# Designing a minibinder for hydroxymyristoyl-ACP dehydratase

One glutamate stands out on this target: an acid on a helix, with proline, cysteine and isoleucine for neighbours. The target is hydroxymyristoyl-ACP dehydratase from Burkholderiales, an enzyme of bacterial fatty acid synthesis. The binder is an 84-residue helical minibinder. All structures and outcomes below are computed, not measured, and whether any design really binds is unknown.

Target sequence: MHGRPGAAGGGGRVLERAGIARLIPHSGSMCLLARLEHWDAERIVCSATSHRDAANPLRTASGLLAPCAIEYAAQAMALHGALIGQEAGSAASPGFLASARGVQFHRLRLDDLAGELRIEAQRQAGDAQQILYHFRVQHAGQPVAEGRAAVVLNTPLSA

Starting design: GKEIIEAIKKFAPYIFNPEKFEKELSEEEKELVVNLIVFMNLMGLNEEYKDDDSEMAKLIKKMLKDFKPKIEKMIEEYEKKKKQ

A model of the two together, with the target as the first chain:
């Protein structure tokens, strides 16, 4: 019940997996995120536990490989776009990852990391067609992956 | 190899269009497309590191080697179901 200075919409609100799944195109097991921890116009922070799930749709015979961290970041960015659009009253759909560049991995696989993944994405630049983010995926305060990503903003379907 | 490139070309309208992805693809197709996106990013990273002999360059090659058979199997299973 404490007042929120300057708060006007859903900024900073926590969402669980079901709330996240309603905002991004990824449904069921394809929704990799567990919780929205924090967001504002420039930045989003999410957590995930699906890297431990045997049913994760991105698993190979070698487990869940570190490049899948890029998809975790992509879903966080899609969620970020959806939240910004929702707050602005926009009908714009969430963005979709077009490319990742300058990516560094500090691990081979994710599936043996006990506890949560932490996913951060920070907007750096963009226009009506494309937004650039810097992303970072961590576990227990240690780096897992980081890089830059371009998110393509989709035009609403015409009739 | 080449079947993966063909699959990327076939699914390109969905790779770059989240609304088509959400509305037009089955759950199996969504899984395939997401795996193709991950593989595309790996191929791009491999090219970025092609003249690098660091541990990162070796890791990227290992990841590609591990992903390739999964993608090929997913494409094969998708094509079988389309012919039924």
């Amino acid at each position: 019940m404490h007042g929120r200075p300057g708060a006007a919409g859903g900024g900073g609100r926590v969402l669980e997996r079901a709330g996240i799944a309603r905002l991004i195109p990824h449904s069921g097991s394809m929704c990799l995120l567990a919780r929205l921890e924090h967001w504002d116009a420039e930045r989003i922070v999410c957590s995930a536990t699906s890297h431990r799930d045997a049913a994760n749709p991105l698993r190979t015979a070698s487990g869940l490989l570190a490049p899948c961290a890029i998809e975790y970041a992509a879903q966080a960015m899609a969620l970020h776009g959806a939240l910004i659009g929702q707050e602005a009253g926009s009908a714009a759909s969430p963005g979709f990852l077009a490319s990742a560049r300058g990516v560094q991995f500090h691990r081979l696989r994710l599936d043996d990391l006990a506890g949560e993944l932490r996913i951060e994405a920070q907007r750096q630049a963009g226009d009506a067609q494309q937004i650039l983010y810097h992303f970072r995926v961590q576990h227990a305060g240690q780096p897992v992956a980081e890089g830059r990503a371009a998110v393509v903003l989709n035009t609403p379907l015409s009739a | 190899g080449k079947e993966i490139i063909e699959a990327i070309k076939k699914f390109a309208p969905y790779i770059f269009n989240p609304e088509k992805f959400e509305k037009e693809l089955s759950e199996e197709e969504k899984e395939l497309v997401v795996n193709l996106i991950v593989f595309m990013n790996l191929m791009g990273l491999n090219e970025e590191y092609k003249d690098d002999d660091s541990e990162m360059a070796k890791l990227i090659k290992k990841m590609l080697k591990d992903f390739k058979p999964k993608i090929e199997k997913m494409i094969e299973e998708y094509e079988k179901k389309k012919k039924q």

The glutamate is target E71. Around it lie a greasy patch (P67, I70, F96, V103, F105, L108), a polar loop (T60, A61, S62) and a strand edge at A100 and R101. The starting design covers this surface with helices 2, 3 and 4. Each problem changes the template, the best design so far; a candidate replaces it only if it is predicted to be better.

## P18→I

Problem: Binder residue P18, in helix 2, becomes isoleucine. Does one hydrophobic residue substitute for another?

Solution: The mutation is predicted to weaken binding, and the template stays. P18 rests against target P25 and F96, whereas the model gives no reliable placement for I18. Both side chains are greasy, so the likely loss is proline's compact, rigid ring.

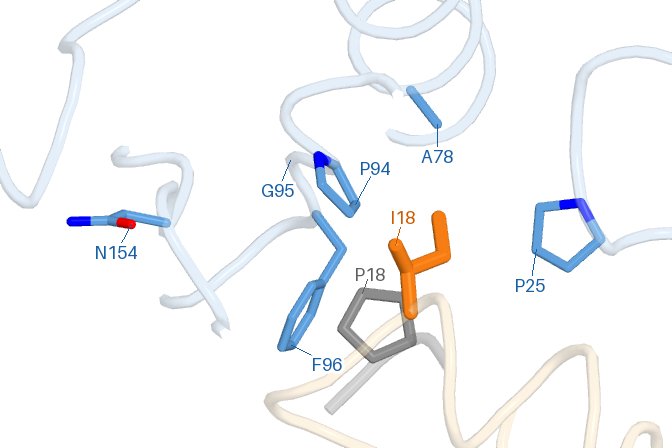
Close-up of P18→I with target residues including P25, F96 and N154 (old side chain gray, new one orange, target blue). In every panel, a dashed line is a polar contact in that particular model; the text goes by what most predictions agree on, which may be fewer bonds.

## E48→Q

Problem: E48, in helix 3, becomes glutamine, which is similar in size but uncharged. Does the charge matter?

Solution: This candidate is a poorer predicted binder, so E48 remains. In the template, E48 hydrogen-bonds to the backbone of target G102; Q48 has no dependable modelled position. Glutamine can also hydrogen-bond, so the missing negative charge, close to target R101, is a plausible cause.

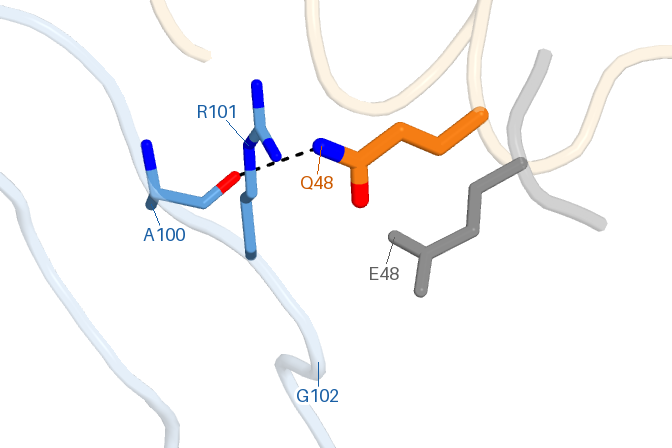
Close-up of E48→Q with target residues A100, R101 and G102.

## V34→Q

Problem: V34, in helix 3, becomes glutamine. What happens when a greasy side chain turns polar here?

Solution: Predicted binding is improved, and Q34 enters the template. V34 touches target M30, L58 and E71. Q34 hydrogen-bonds to the backbone of P25 and lies against H26 and M30. The binder shifts: V38 now meets E71, N41 meets L97 and L45 meets P67, while E22 loses P25, E27 loses its hydrogen bond to S27 and E31 loses P57. Probably a polar side chain suits this loop because it can bond to exposed backbone.

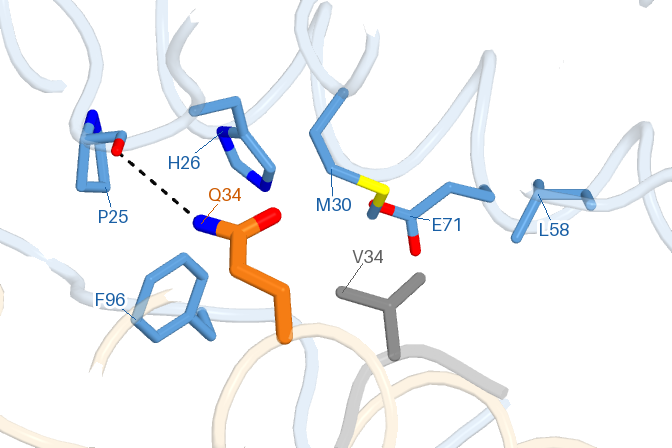
Close-up of V34→Q with target residues including P25, H26, M30 and E71.

## E22→M and L45→H

Problem: Two mutations come together: E22→M in helix 2 and L45→H in helix 3. Can the interface take both?

Solution: The pair is predicted to diminish binding severely, and the template is unchanged. E22 only grazes target P25, but L45 nestles among P67, I70, V103 and F105. Neither new side chain is placed with confidence. Histidine's polarity may sit badly in that greasy setting, though the pair cannot be separated.

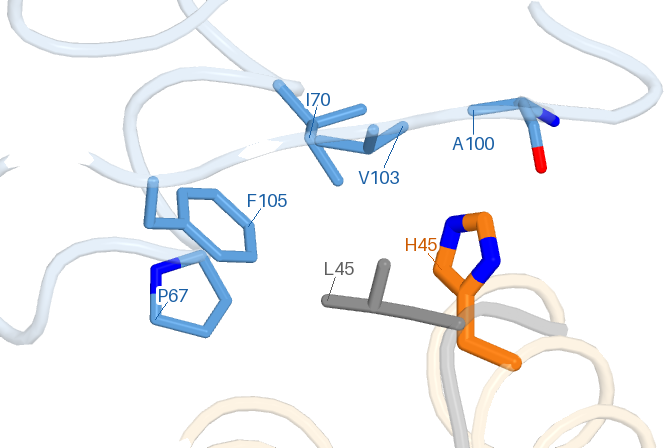
Close-up of L45→H with target residues including P67, I70, V103 and F105.

## M40→G and E48→L

Problem: In helix 3, M40→G is combined with E48→L. Can leucine do glutamate's job?

Solution: Together they are expected to reduce affinity, and neither is kept. M40 has no lasting target contact before or after. E48 touches R101 and hydrogen-bonds to the backbone of G102; L48 touches R101 and V103 but cannot form that bond. Elsewhere, I15 and F16 reach F96 and N41 bonds to E71, while F21 loses F96, K62 loses its bond to S62 and D66 loses T60. The lost polar contact is one likely factor, but the effect of M40→G is not isolated.

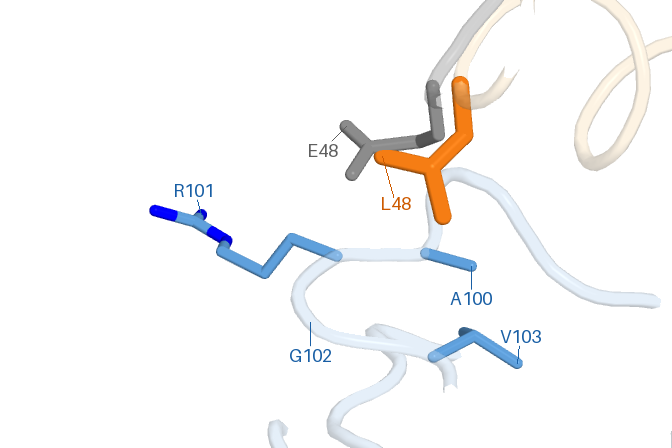
Close-up of E48→L with target residues A100, R101, G102 and V103.

## M56→D

Problem: M56, in helix 4, becomes aspartate. What does an acid do beside a partly greasy surface?

Solution: The candidate is a better predicted binder and becomes the template. M56 lies on target P67, F105 and L108. D56 touches Q104 and F105 and hydrogen-bonds to the backbone of F105. Nearby, L59 gains P67, N41 bonds to the backbone of L97, and L45 trades P67 and I70 for A100; Q34 loses H26. The new backbone bond, which methionine's side chain is poorly suited to make, may explain the gain.

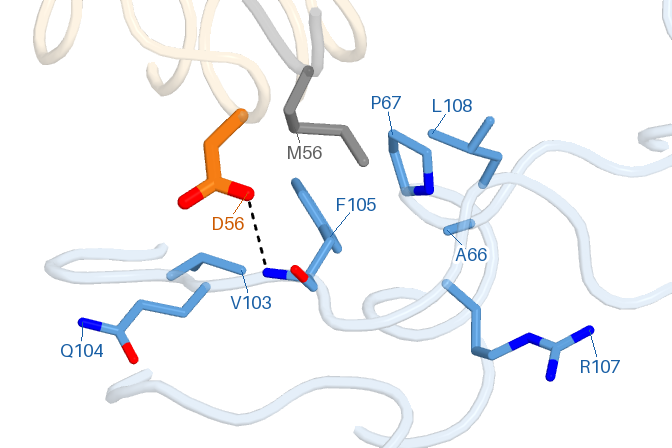
Close-up of M56→D with target residues including P67, Q104, F105 and L108.

## E22→L, E27→D, Q34→F and E48→Y

Problem: Four mutations arrive at once: E22→L in helix 2, and E27→D, Q34→F and E48→Y in helix 3. How does the interface respond?

Solution: Predicted binding is greatly reduced, and all four are dropped. In the template, E22 rests on P25, E27 hydrogen-bonds to S27, Q34 bonds to the backbone of S27 and touches M30, and E48 touches R101 and bonds to the backbone of G102. None of the replacements has a trustworthy modelled position. Three of them give up polar groups for bulkier or greasier ones, which may hurt, but no single mutation can be blamed.

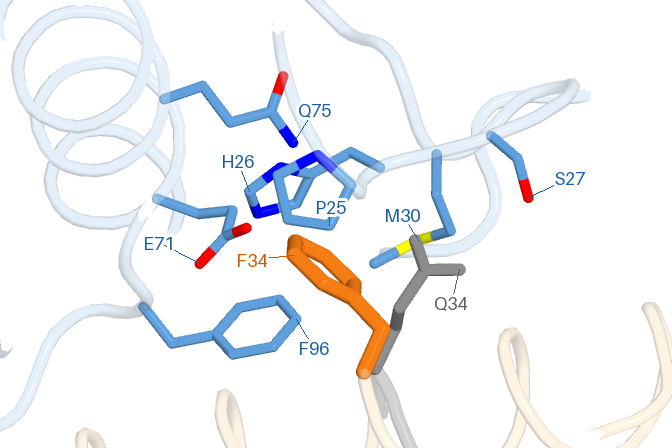
Close-up of Q34→F, the variant laid onto the earlier design's pose, with target residues including S27, M30, E71 and F96.

## L59→Q

Problem: L59, in helix 4, becomes glutamine. Is a side chain that can hydrogen-bond an advantage here?

Solution: The mutation is predicted to weaken binding by a wide margin, so L59 stays. Surprisingly, Q59 keeps all the contacts of L59 with P67, F105 and L108, adds a hydrogen bond to the backbone of R107, and Q34 regains H26. The contacts therefore do not explain the result. One possibility is the cost of burying a polar amide among greasy neighbours.

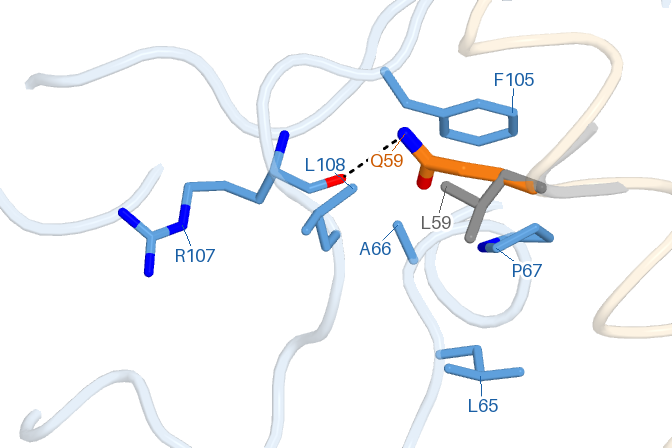
Close-up of L59→Q with target residues including P67, F105, R107 and L108.

## M63→T and D66→E

Problem: Two helix 4 mutations come as a pair: M63→T, which shrinks a side chain, and D66→E, which lengthens an acid. What is the net effect?

Solution: The pair is predicted to strengthen binding, and both enter the template. T63 keeps L65 and P67 but gives up C68, which F67 picks up. E66 retains the hydrogen bonds of D66 to T60 and S62 and adds bonds to the backbone of A61 and S62. L42 also gains P67, and L45 gains I70. The longer acid's extra reach is a reasonable explanation, although M63→T may contribute.

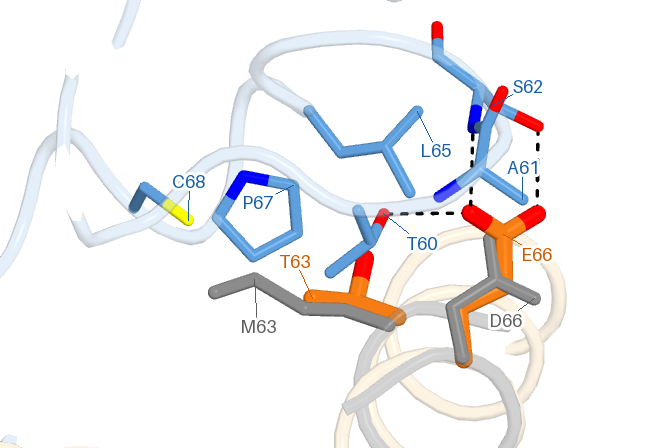
Close-up of D66→E and M63→T with target residues T60, A61, S62, L65, P67 and C68.

## A12→E, N41→G, L42→I and L59→I

Problem: A12→E in helix 1, N41→G and L42→I in helix 3, and L59→I in helix 4 are made together. Do these mostly modest changes alter the prediction?

Solution: This set is expected to enhance affinity, and all four mutations join the template. Residue 12 has no stable target contact either way. N41 gives up its hydrogen bonds to the backbone of L97 and S99, and G41 just brushes I70 and L97. I42 still covers P67, and I59 still covers P67, F105 and L108. Elsewhere, P18 gains N154, K30 gains M30, and Q34 bonds to the backbone of M30. The contacts do not show which mutation helps; they show only that isoleucine preserves leucine's greasy contacts at 42 and 59.

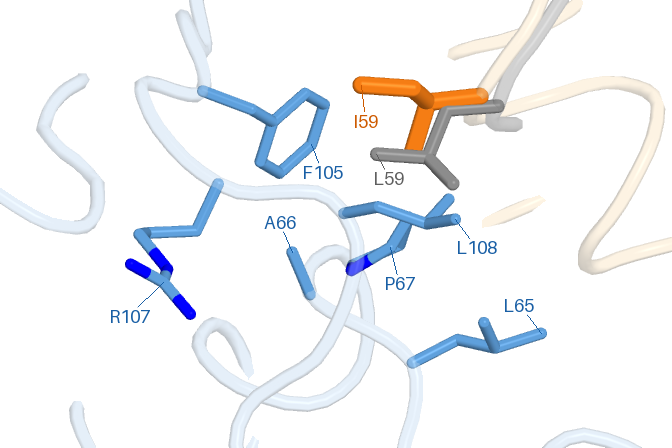
Close-up of L59→I with target residues including P67, F105, R107 and L108.

## L45→Y

Problem: L45, in helix 3, becomes tyrosine, which is larger and aromatic. Is there room for it?

Solution: The candidate is a much poorer predicted binder, and L45 is retained. Leucine touches I70, A100, R101 and V103; the model cannot settle Y45 in place. Tyrosine's extra bulk is the likely problem.

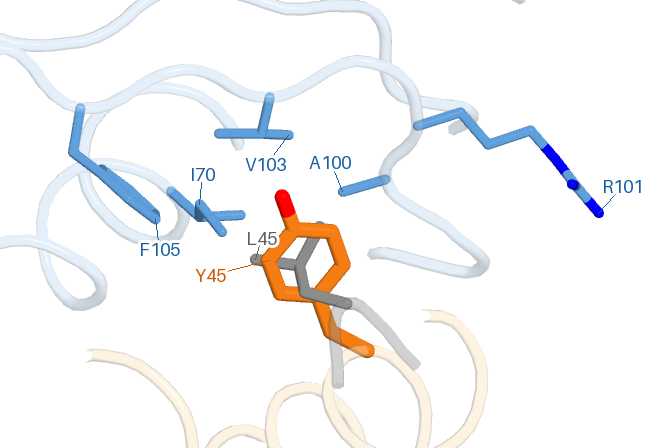
Close-up of L45→Y with target residues I70, A100, R101, V103 and F105.

## N35→W

Problem: N35, in helix 3, becomes tryptophan. Does a broad aromatic surface outweigh a small polar side chain?

Solution: Predicted binding is reduced, and N35 stays. N35 hydrogen-bonds to the backbone of P57. W35 loses that bond but covers M30, P57 and L58, and the whole binder sits differently. More contact does not mean a better prediction here; the lost bond and the added bulk may both count.

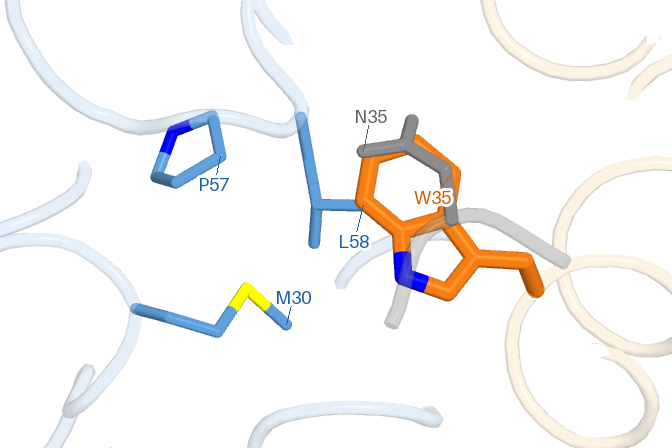
Close-up of N35→W with target residues M30, P57 and L58.

## E66→W

Problem: E66, in helix 4, becomes tryptophan. Can an aromatic ring replace the acid?

Solution: The mutation is predicted to diminish binding sharply, and E66 is kept. E66 hydrogen-bonds to T60 and S62 and to the backbone of A61 and S62, while W66 finds no believable position. Tryptophan has no carboxylate with which to engage this polar loop.

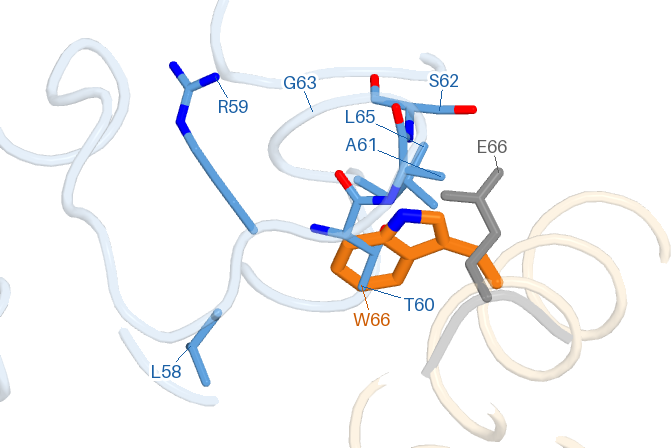
Close-up of E66→W, the variant laid onto the earlier design's pose, with target residues including T60, A61 and S62.

## E48→D

Problem: E48, in helix 3, becomes aspartate, keeping its charge but losing length. Is charge enough?

Solution: This candidate is a far poorer predicted binder, so E48 remains. D48 has no lasting contact with the target, losing both R101 and the bond to the backbone of G102. F16 also loses V152, L45 loses R101 and D56 loses Q104. The shorter side chain probably cannot reach.

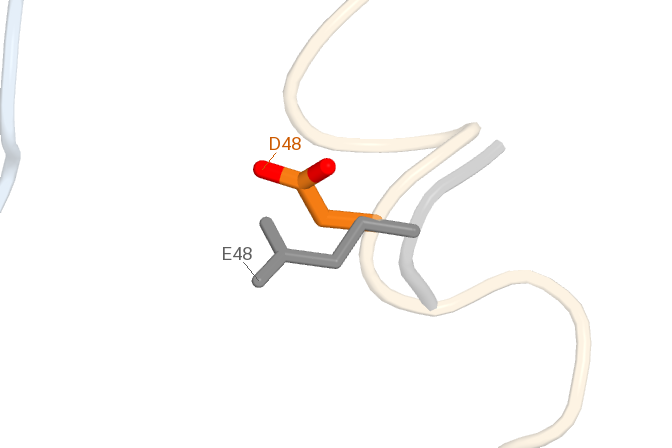
Close-up of E48→D, the old binder laid onto the new pose, with no target residue close enough to be drawn.

## Y14→F, E22→P, E66→D and K70→R

Problem: Four mutations combine: Y14→F in helix 1, E22→P in helix 2, and E66→D and K70→R in helix 4. Are near relatives interchangeable?

Solution: Together they are predicted to weaken binding heavily, and none is kept. F14 loses a glancing touch on F96, and P22 loses P25. D66 keeps only T60, without the hydrogen bonds of E66. R70 still bonds to the backbone of P57 and R59 but no longer lies against R59. The binder also settles in a different pose. Since D66 did bond to this loop in an earlier template, its shorter length alone is not a full explanation.

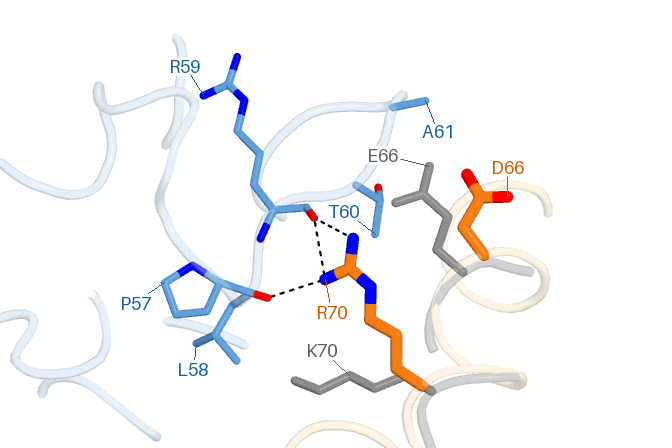
Close-up of E66→D and K70→R, the old binder laid onto the new pose, with target residues P57, L58, R59, T60 and A61.

## E27→F and E66→T

Problem: E27→F in helix 3 is paired with E66→T in helix 4. Can the interface spare both acids?

Solution: Predicted binding is reduced by a large margin, and the template holds. E27 makes only light contact with S27 and M30, whereas E66 bonds throughout the T60 to S62 loop. Neither replacement is placed reliably. Losing the acid at 66 is the likelier cause, but the pair leaves this open.

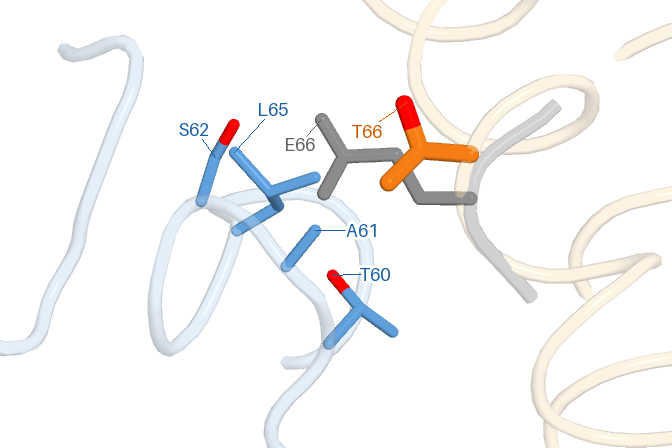
Close-up of E66→T, the variant laid onto the earlier design's pose, with target residues T60, A61, S62 and L65.

## P18→L, K30→E, L45→V and I59→R

Problem: P18→L in helix 2, K30→E and L45→V in helix 3, and I59→R in helix 4 are tested as one candidate. What becomes of the interface?

Solution: The combination is expected to reduce affinity drastically, and all four are rejected. They replace P18 on P25, F96 and N154; K30 on M30; L45 on I70, A100, R101 and V103; and I59 on P67, F105 and L108. No new side chain has a confident position. A charged arginine among the greasy neighbours of residue 59 looks unfavourable, but its share is unknown.

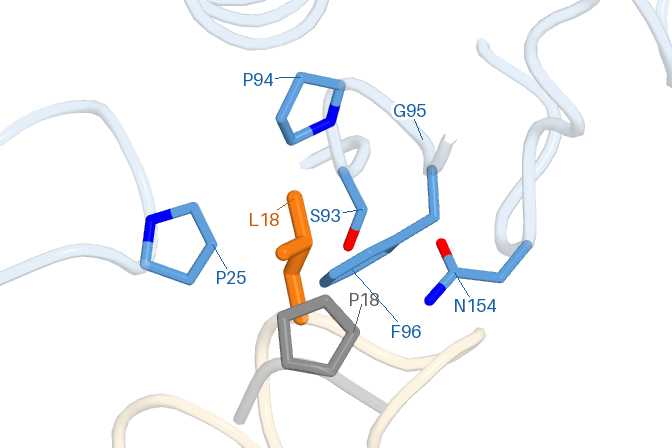
Close-up of P18→L with target residues including P25, F96 and N154.

## P18→Y and E31→M

Problem: P18→Y in helix 2 is joined by E31→M in helix 3. Where do the new side chains go?

Solution: The candidate is a far poorer predicted binder, and the template stands. Y18 leaves P25, F96 and N154 for A98 and V152. M31 loses P57 and only skims M30. As the binder shifts, F16 loses V152, K30 loses M30, and Q34 loses its bond to the backbone of M30. Tyrosine's size may displace helix 2, though E31→M could also contribute.

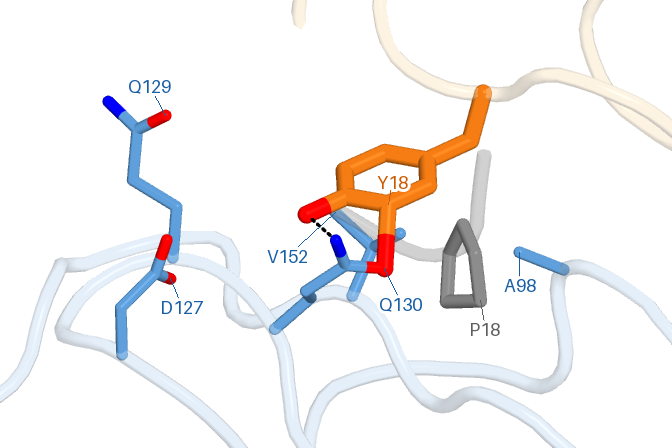
Close-up of P18→Y, the old binder laid onto the new pose, with target residues including A98, Q129 and V152.

## The final design

The best predicted design is the template that includes V34→Q, M56→D, M63→T, D66→E, A12→E, N41→G, L42→I and L59→I. It is predicted to be a far better binder than the starting design, with a confidently modelled interface.

Final design: GKEIIEAIKKFEPYIFNPEKFEKELSEEEKELVQNLIVFMGIMGLNEEYKDDDSEDAKIIKKTLKEFKPKIEKMIEEYEKKKKQ

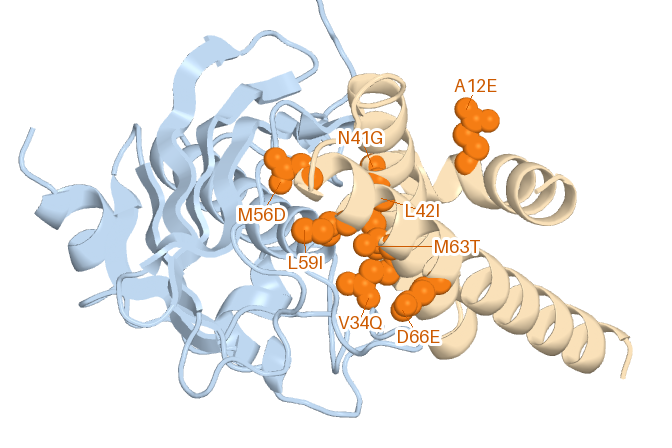
The whole final complex, target pale blue and binder pale orange, with the side chains that differ from the start as orange spheres.

## What this target wants from a binder

The predictions favor a greasy core framed by precisely placed polar side chains. At binder position 59, leucine or isoleucine suits target P67, F105 and L108; glutamine alone is costly, and arginine appears only in a failed combination. Position 45 favors leucine against I70, A100 and V103: tyrosine alone does badly, while histidine and valine do badly only in company. Position 18 favors proline beside P25 and F96. Isoleucine alone is worse there, and leucine and tyrosine fare poorly in combinations.

Around that core, position 48 calls for glutamate, with both its charge and its length, to reach the backbone of G102 near R101. Position 66 favors an acid facing T60 to S62. Glutamate arrives in an improved pair, and tryptophan alone is much worse. Position 56 favors aspartate, bonding to the backbone of F105; position 34 favors glutamine, bonding to the M30 loop; and position 35 favors asparagine over tryptophan at the backbone of P57.

The predictions advise against placing polar groups in the greasy core, swapping the anchoring acids for aromatics, or trusting contact alone: Q59 and W35 both gain contacts and still rank worse. The individual effects of the changes at 12, 41, 42 and 63 remain unresolved.